# Interface mutations in a minibinder against a response regulatory domain

The target was a response regulatory domain-containing protein from Comamonadaceae.

Target sequence: MALITFLVEDNKTIREHLIPTLEDMTDAHVIGTAETEQAAVHWLQSHDGHWDLAIIDLFLKEGSGLGVLNGCRNRQPHQRVVVLTNYATEEMRAQSFALGADAVFDKSTELDGLLDFCQRN

Starting binder sequence: SEEEFEREEEEAYERVERWLREVLEDNPDVYEQVMELIRENIDDLEKIIRIFKKRFPGLEENLRTGTNIILRYAKRKLEEIRRRRARARAQ

Predicted starting complex, target first:
């Protein structure tokens, strides 16, 4: 069962490695990406009900991943939002959960957790 | 067959090899040393990541993160292959 997935990540190198890894190792199918808060919020809201998973980097060159979380906190029950970031400090985790994130993963140390998250549902 | 499993294990490293040729540019001795380190230590990615960070302290953060992602991919791929190989041998 495919997880219809949207990725918010502004670095080309990260997208080029992450997308094939997700699609080869998990049920995720990445149907789109956004590099800015504005583009991400627009896409996620415009496709409400039609995506299963959003993977959001907190630190974007234009805008913030926290703004993306806020922009999609009102979503359907099957839609999950997770943070994947290099800066998963205690404070950033708390803020992410307060804005409705379902999980937070550090890119350097918790990638396996993300991959396991994408194996279900 | 054992030959197919061996091919799959080598294929698990293909994305790592291609990426490291780009990151390490045209220095084949350094490339070979790094690939040997990775192959010898693939089950301990934290060791590889630590050594890589010390050896290449000026590497741009996103290149470093990309490298870590591809190493994790290779490790998980190898774990899958090894599990299937062990099951085949038990039959």

All structures and outcomes were computed predictions, not laboratory measurements.

## Binder helices 1 and 4

The first mutant was R15W/R76F. Binder R15 had hydrogen-bonded to target T21 and the H17 backbone, while R76 formed salt bridges with target D112 and D116. With these mutations, predicted affinity fell steeply. No reliable complex emerged, possibly because aromatic rings could not replace the arginines' polar bonds.

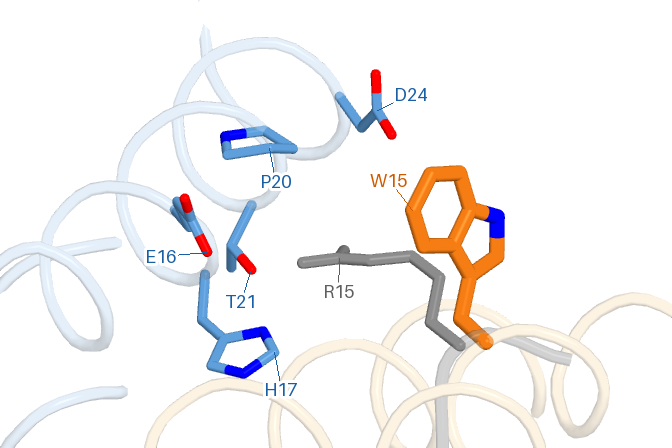
R15W overlaid on the incumbent's pose near target H17 and T21, with the old side chain gray, the new orange and target residues blue. Dashes in these pictures mark polar contacts in a single prediction; the text follows the consensus of the predictions, so the two can differ.

R15W/E61F paired the same tryptophan with removal of a glutamate that hydrogen-bonded to target N86 and Y87. Against the incumbent, still the starting design, it was predicted to bind far more weakly. Its placement was uncertain, and the shared R15W was a plausible but unisolated cause.

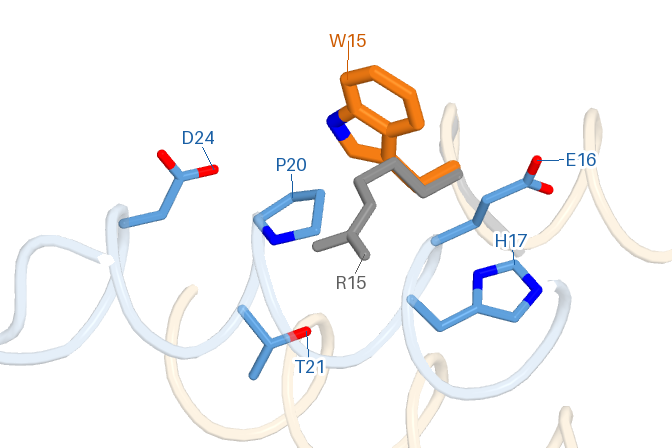
R15W overlaid on the incumbent's pose near target H17, P20 and T21.

L63K/E80L altered two helix 4 residues that only grazed target T13 and M25, respectively. The prediction flagged affinity as sharply down. No dependable pose resulted, and such marginal contacts did not explain the loss.

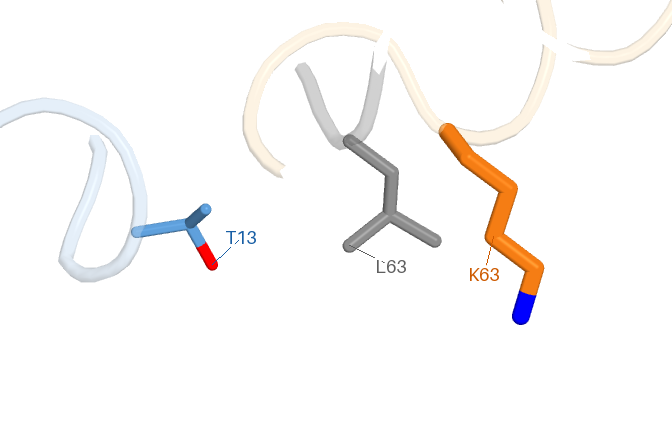
L63K overlaid on the incumbent's pose beside target T13.

## Around target H17

W19Y/I70N replaced a tryptophan resting against target T13 and H17 and an isoleucine that brushed H17. A binder carrying both was expected to lose much of its affinity. It could not be placed confidently; a smaller ring and a polar amide may have eroded the nonpolar packing there.

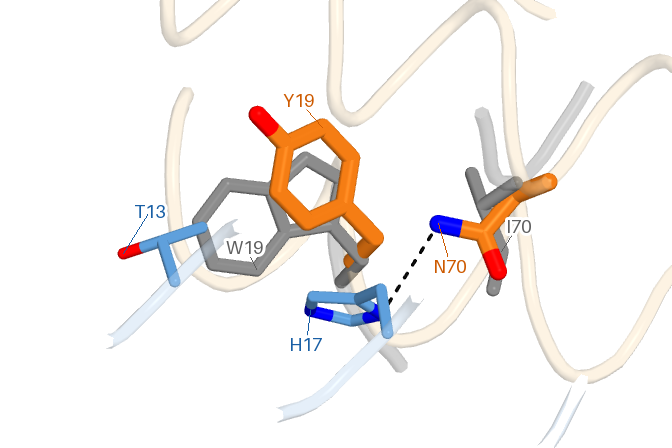
W19Y and I70N with target T13 and H17.

V23I/G66A changed a valine without stable target contact and a glycine that skimmed target I14 and H17. Relative to the incumbent, modelled binding was far tighter, and both mutations were carried forward. Binder A66 packed against target H17, I69 shifted from target I14 to L18, and R76 gained target M25 and a hydrogen bond to the D112 backbone. Alanine may have steadied helix 4 and filled a small gap, although V23I could also have contributed.

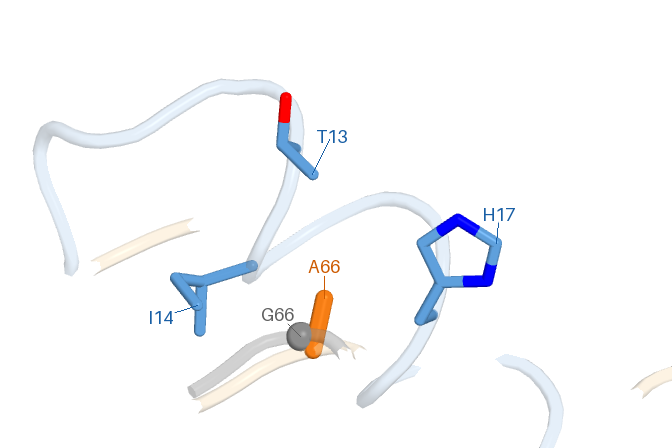
G66A with target T13, I14 and H17.

I70V trimmed a binder side chain that now lay against target H17. Computed affinity registered a rise, making this mutant the incumbent. Valine kept the contact, while binder R15 exchanged its hydrogen bonds for a salt bridge with target D24. Removing one carbon perhaps let the helices settle more comfortably.

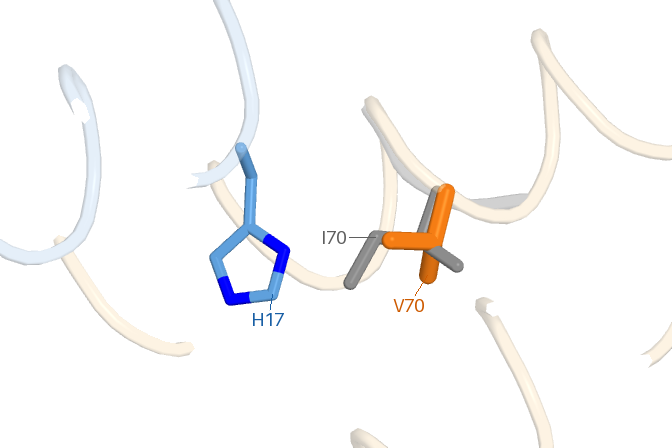
I70V beside target H17.

V70L/R76V altered that valine and the arginine spanning target M25, D112, L115 and D116. When the binder carried this pair, its predicted affinity dropped greatly. Binder L70 and A66 lost target H17, and V76 retained only M25. Losing both salt bridges from position 76 probably mattered, though the leucine's share was unresolved.

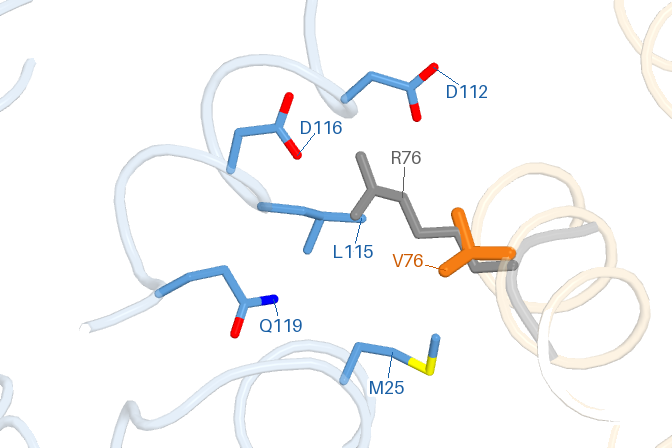
R76V with target M25, D112, L115 and D116.

A66L enlarged the binder alanine touching target H17. Beside the incumbent, this mutant was a much weaker binder in the prediction. Leucine reached target T13, I14 and H17, but binder W19 lost T13 and binder N62 lost target N11 and I14. The added bulk apparently displaced its neighbours.

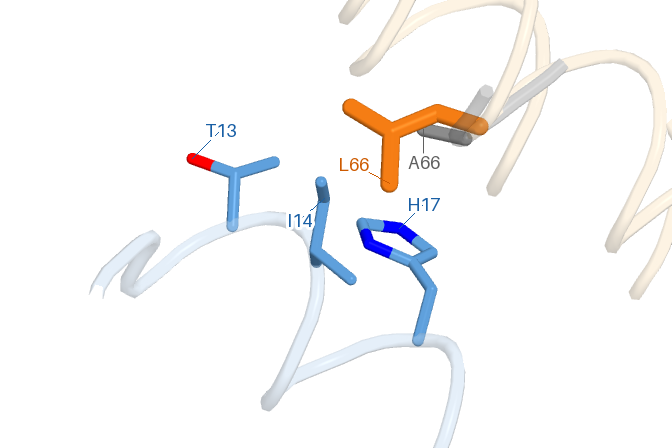
A66L with target T13, I14 and H17.

I69L reshaped the binder residue nestled among target H17, L18, T21 and L111. The computed verdict was a large fall in affinity. Leucine kept all of these except T21. Since the isomers are similarly hydrophobic, the site seemed to select for isoleucine's shape.

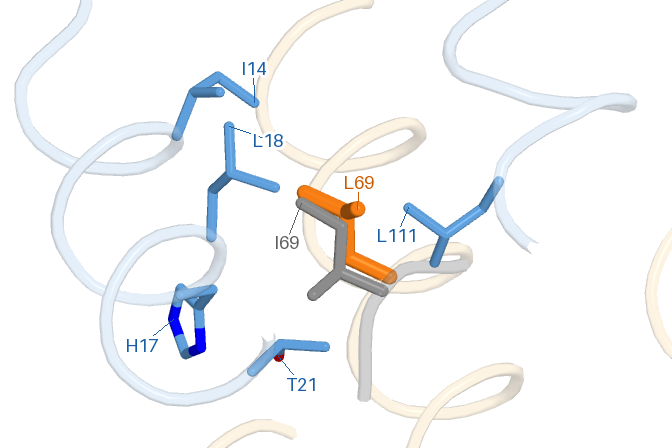
I69L among target H17, L18, T21 and L111.

R21K changed a residue of binder helix 1 that had no lasting target contact. With lysine there, predicted affinity held about steady, and the incumbent was retained. Lysine also stayed clear of the target, consistent with a neutral exchange of like charges outside the interface.

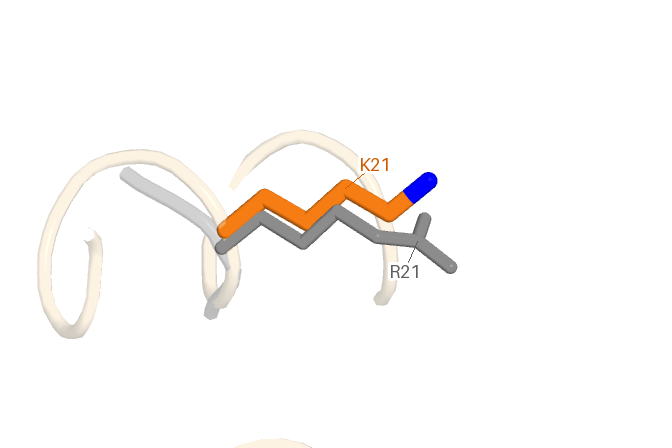
Binder mutation R21K, with no target residue near enough to draw.

A66F/I69G enlarged the alanine on target H17 and removed the side chain contacting target H17, L18, T21 and L111. Compared with the incumbent, it was expected to bind far less tightly. The binder adopted a different pose, with F66 against target H17, L18 and L111 and G69 scarcely in contact. The ring seemed a poor substitute for isoleucine on that patch.

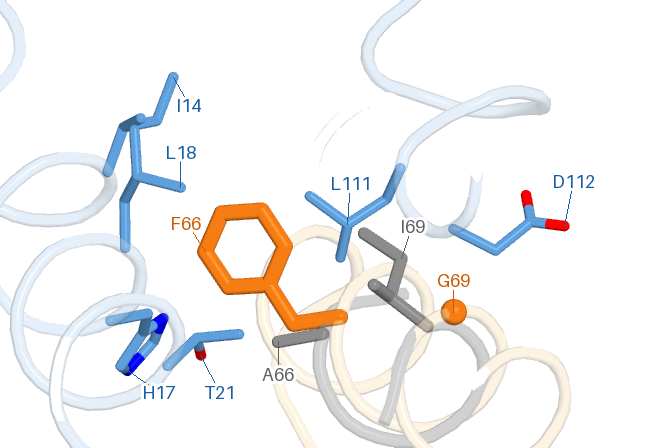
A66F/I69G near target H17, L18 and L111, with the old binder overlaid on the new pose.

## The flanks of the hydrophobic patch

R15Y/N62H replaced an arginine that touched target P20 and paired with D24, and an asparagine lying against target N11 and I14. Modelled affinity came out markedly lower. Binder Y15 made no persistent contact, and H62 kept only N11. The missing salt bridge, the lost packing or both could have been responsible.

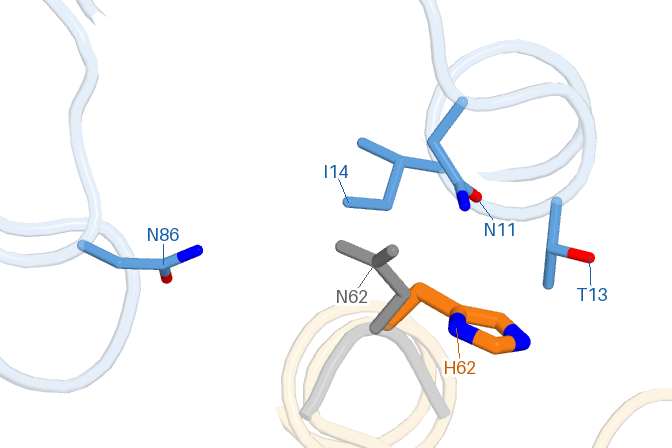
N62H with target N11, I14 and N86.

I48V/K77D changed a helix 3 residue lacking stable target contact and a lysine that just reached target M25. With both in place, predicted affinity rose, and the mutant became the incumbent. Binder V48 remained off the interface, D77 packed against target M25, and I23 met target H17. However, binder R15 lost its salt bridge, W19 lost target T13, A66 lost target H17, and E46 approached the like-charged target D112. These mixed changes did not explain the gain.

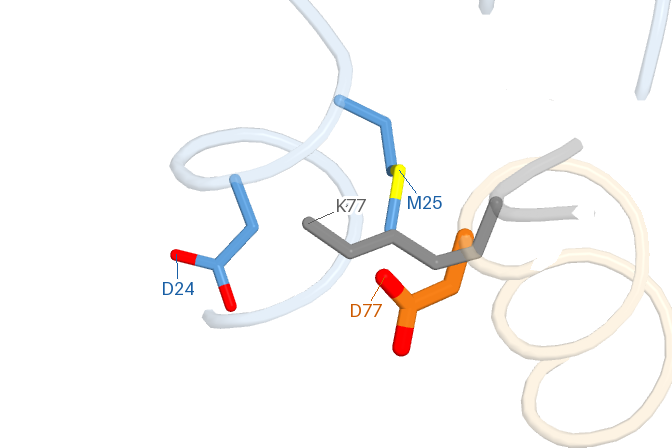
K77D with target D24 and M25.

W19R/Y73W replaced the tryptophan on target H17 and P20 and a tyrosine that covered target T21, D24 and M25 while hydrogen-bonding to D24. Against the incumbent, the mutant was predicted to bind more weakly. Binder R19 hydrogen-bonded to target H17 and T21, while W73 kept the bond to D24 but no longer packed against it. Binder D77 also neared target D24, possibly adding repulsion.

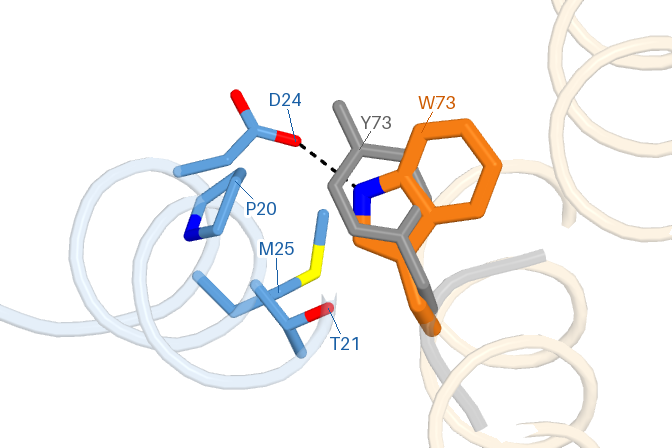
Y73W with target T21, D24 and M25.

W19Y/R72K altered the same tryptophan and an arginine that lay along target L111 and formed a salt bridge with D112. Predicted affinity was flagged as greatly reduced. Binder Y19 kept only H17, and K72 preserved the bridge but lost its packing against D112. Binder I69 also lost target L111, and R76 lost target L115 and its D112 bridge, suggesting that conserving aromaticity and charge was insufficient.

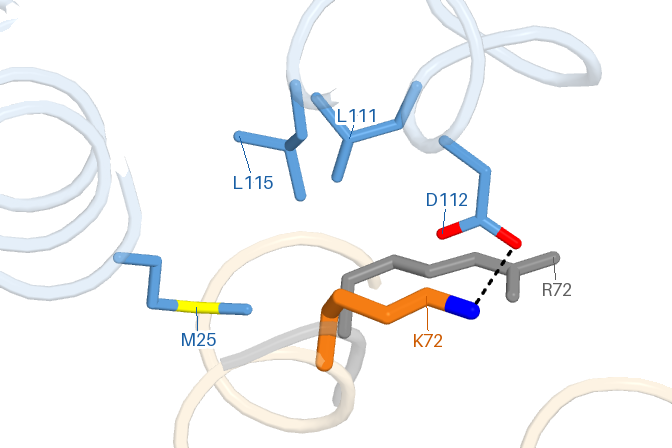
R72K with target L111, D112 and L115.

## Along binder helix 4

T65H replaced a threonine that sat against target I14 and K107 and hydrogen-bonded to N86. With histidine there, expected affinity fell steeply. No trustworthy pose was obtained; the ring was probably too large for a site suited to a compact polar residue.

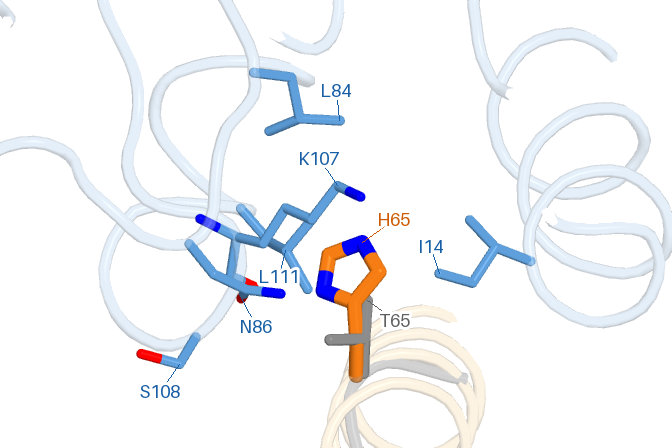
T65H overlaid on the incumbent's pose near target I14, N86 and K107.

N62L/Y73L substituted leucines for the asparagine on target N11 and I14 and the tyrosine on target T21, D24 and M25. Set against the incumbent, its computed binding was far weaker. The complex could not be modelled with confidence. Leucine cannot supply tyrosine's hydrogen bond, although either mutation may have been costly.

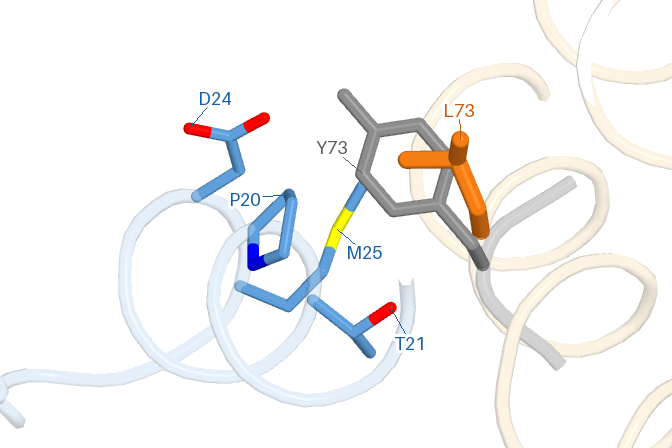
Y73L overlaid on the incumbent's pose near target T21, D24 and M25.

Y73W alone exchanged that tyrosine, the hydrogen-bond partner of target D24. The prediction marked affinity as far lower. Tryptophan again kept the bond but lost packing against D24, and binder E61 stopped packing against target Y87, although binder R15 regained its salt bridge. The larger ring seemed to fit poorly, and the milder loss with W19R/Y73W suggested that W19R had partly compensated.

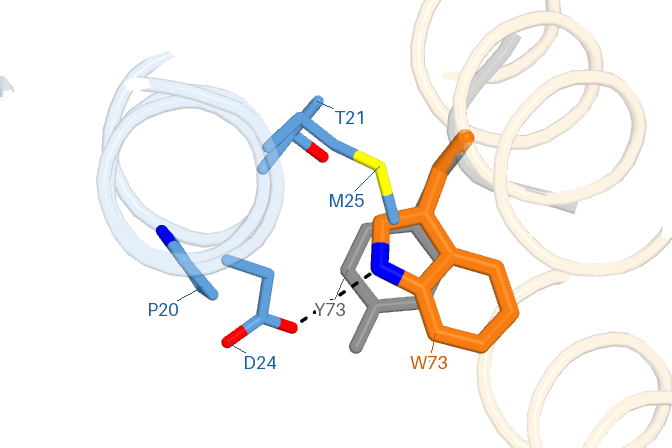
Y73W with target P20, T21, D24 and M25.

K53L/Y73W combined that exchange with replacement of a helix 3 lysine in glancing contact with target T109. Carrying both, the binder was predicted to lose much of its affinity. Its placement was unreliable, and nothing suggested that K53L offset the tryptophan's cost.

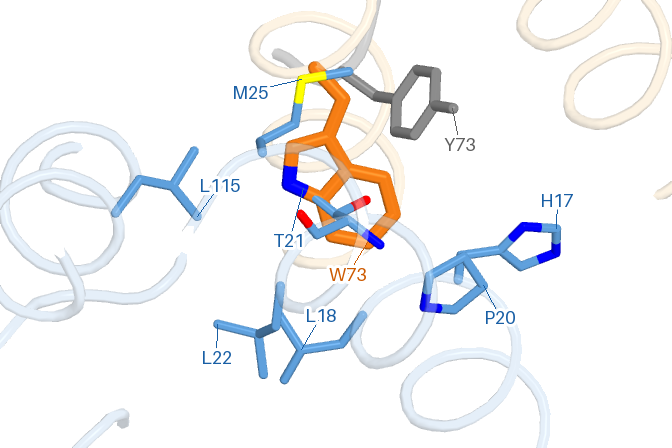
Y73W overlaid on the incumbent's pose near target T21, M25 and L115.

## What the target favored

The best design carried V23I/I48V/G66A/I70V/K77D. Its interface was confidently modelled, and it was predicted to bind far more tightly than the start.

Final binder sequence: SEEEFEREEEEAYERVERWLREILEDNPDVYEQVMELIRENIDDLEKVIRIFKKRFPGLEENLRTATNIVLRYAKRDLEEIRRRRARARAQ

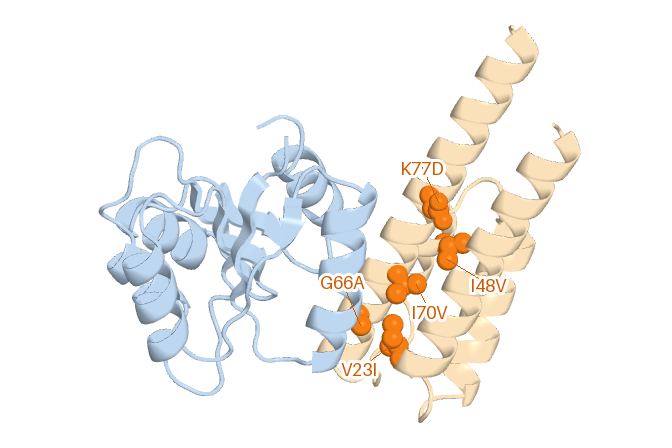
The final complex, with the target pale blue, the binder pale orange and side chains differing from the start as orange spheres.

The predictions favored an interface carried by binder helix 4. At its centre they preferred isoleucine at 69 against target H17, L18, T21 and L111, valine at 70 on H17, a small alanine at 66, and threonine at 65 between target I14, N86 and K107. Tyrosine at 73 combined packing on target T21 and M25 with a hydrogen bond to D24.

Evidence for the surrounding positions came only from paired mutations. It supported keeping binder R72 and R76 opposite the acidic patch of target D112 and D116, binder E61 bonded to target N86 and Y87, binder N62 against target N11 and I14, and binder W19 over target H17 and P20. Both aromatic replacements of binder R15 accompanied large predicted losses.

The predictions disfavored added bulk at binder positions 65, 66 and 73, altered branching at 69, and nonpolar replacements for charged contacts. Close fit appeared to matter more than side-chain size or chemical similarity.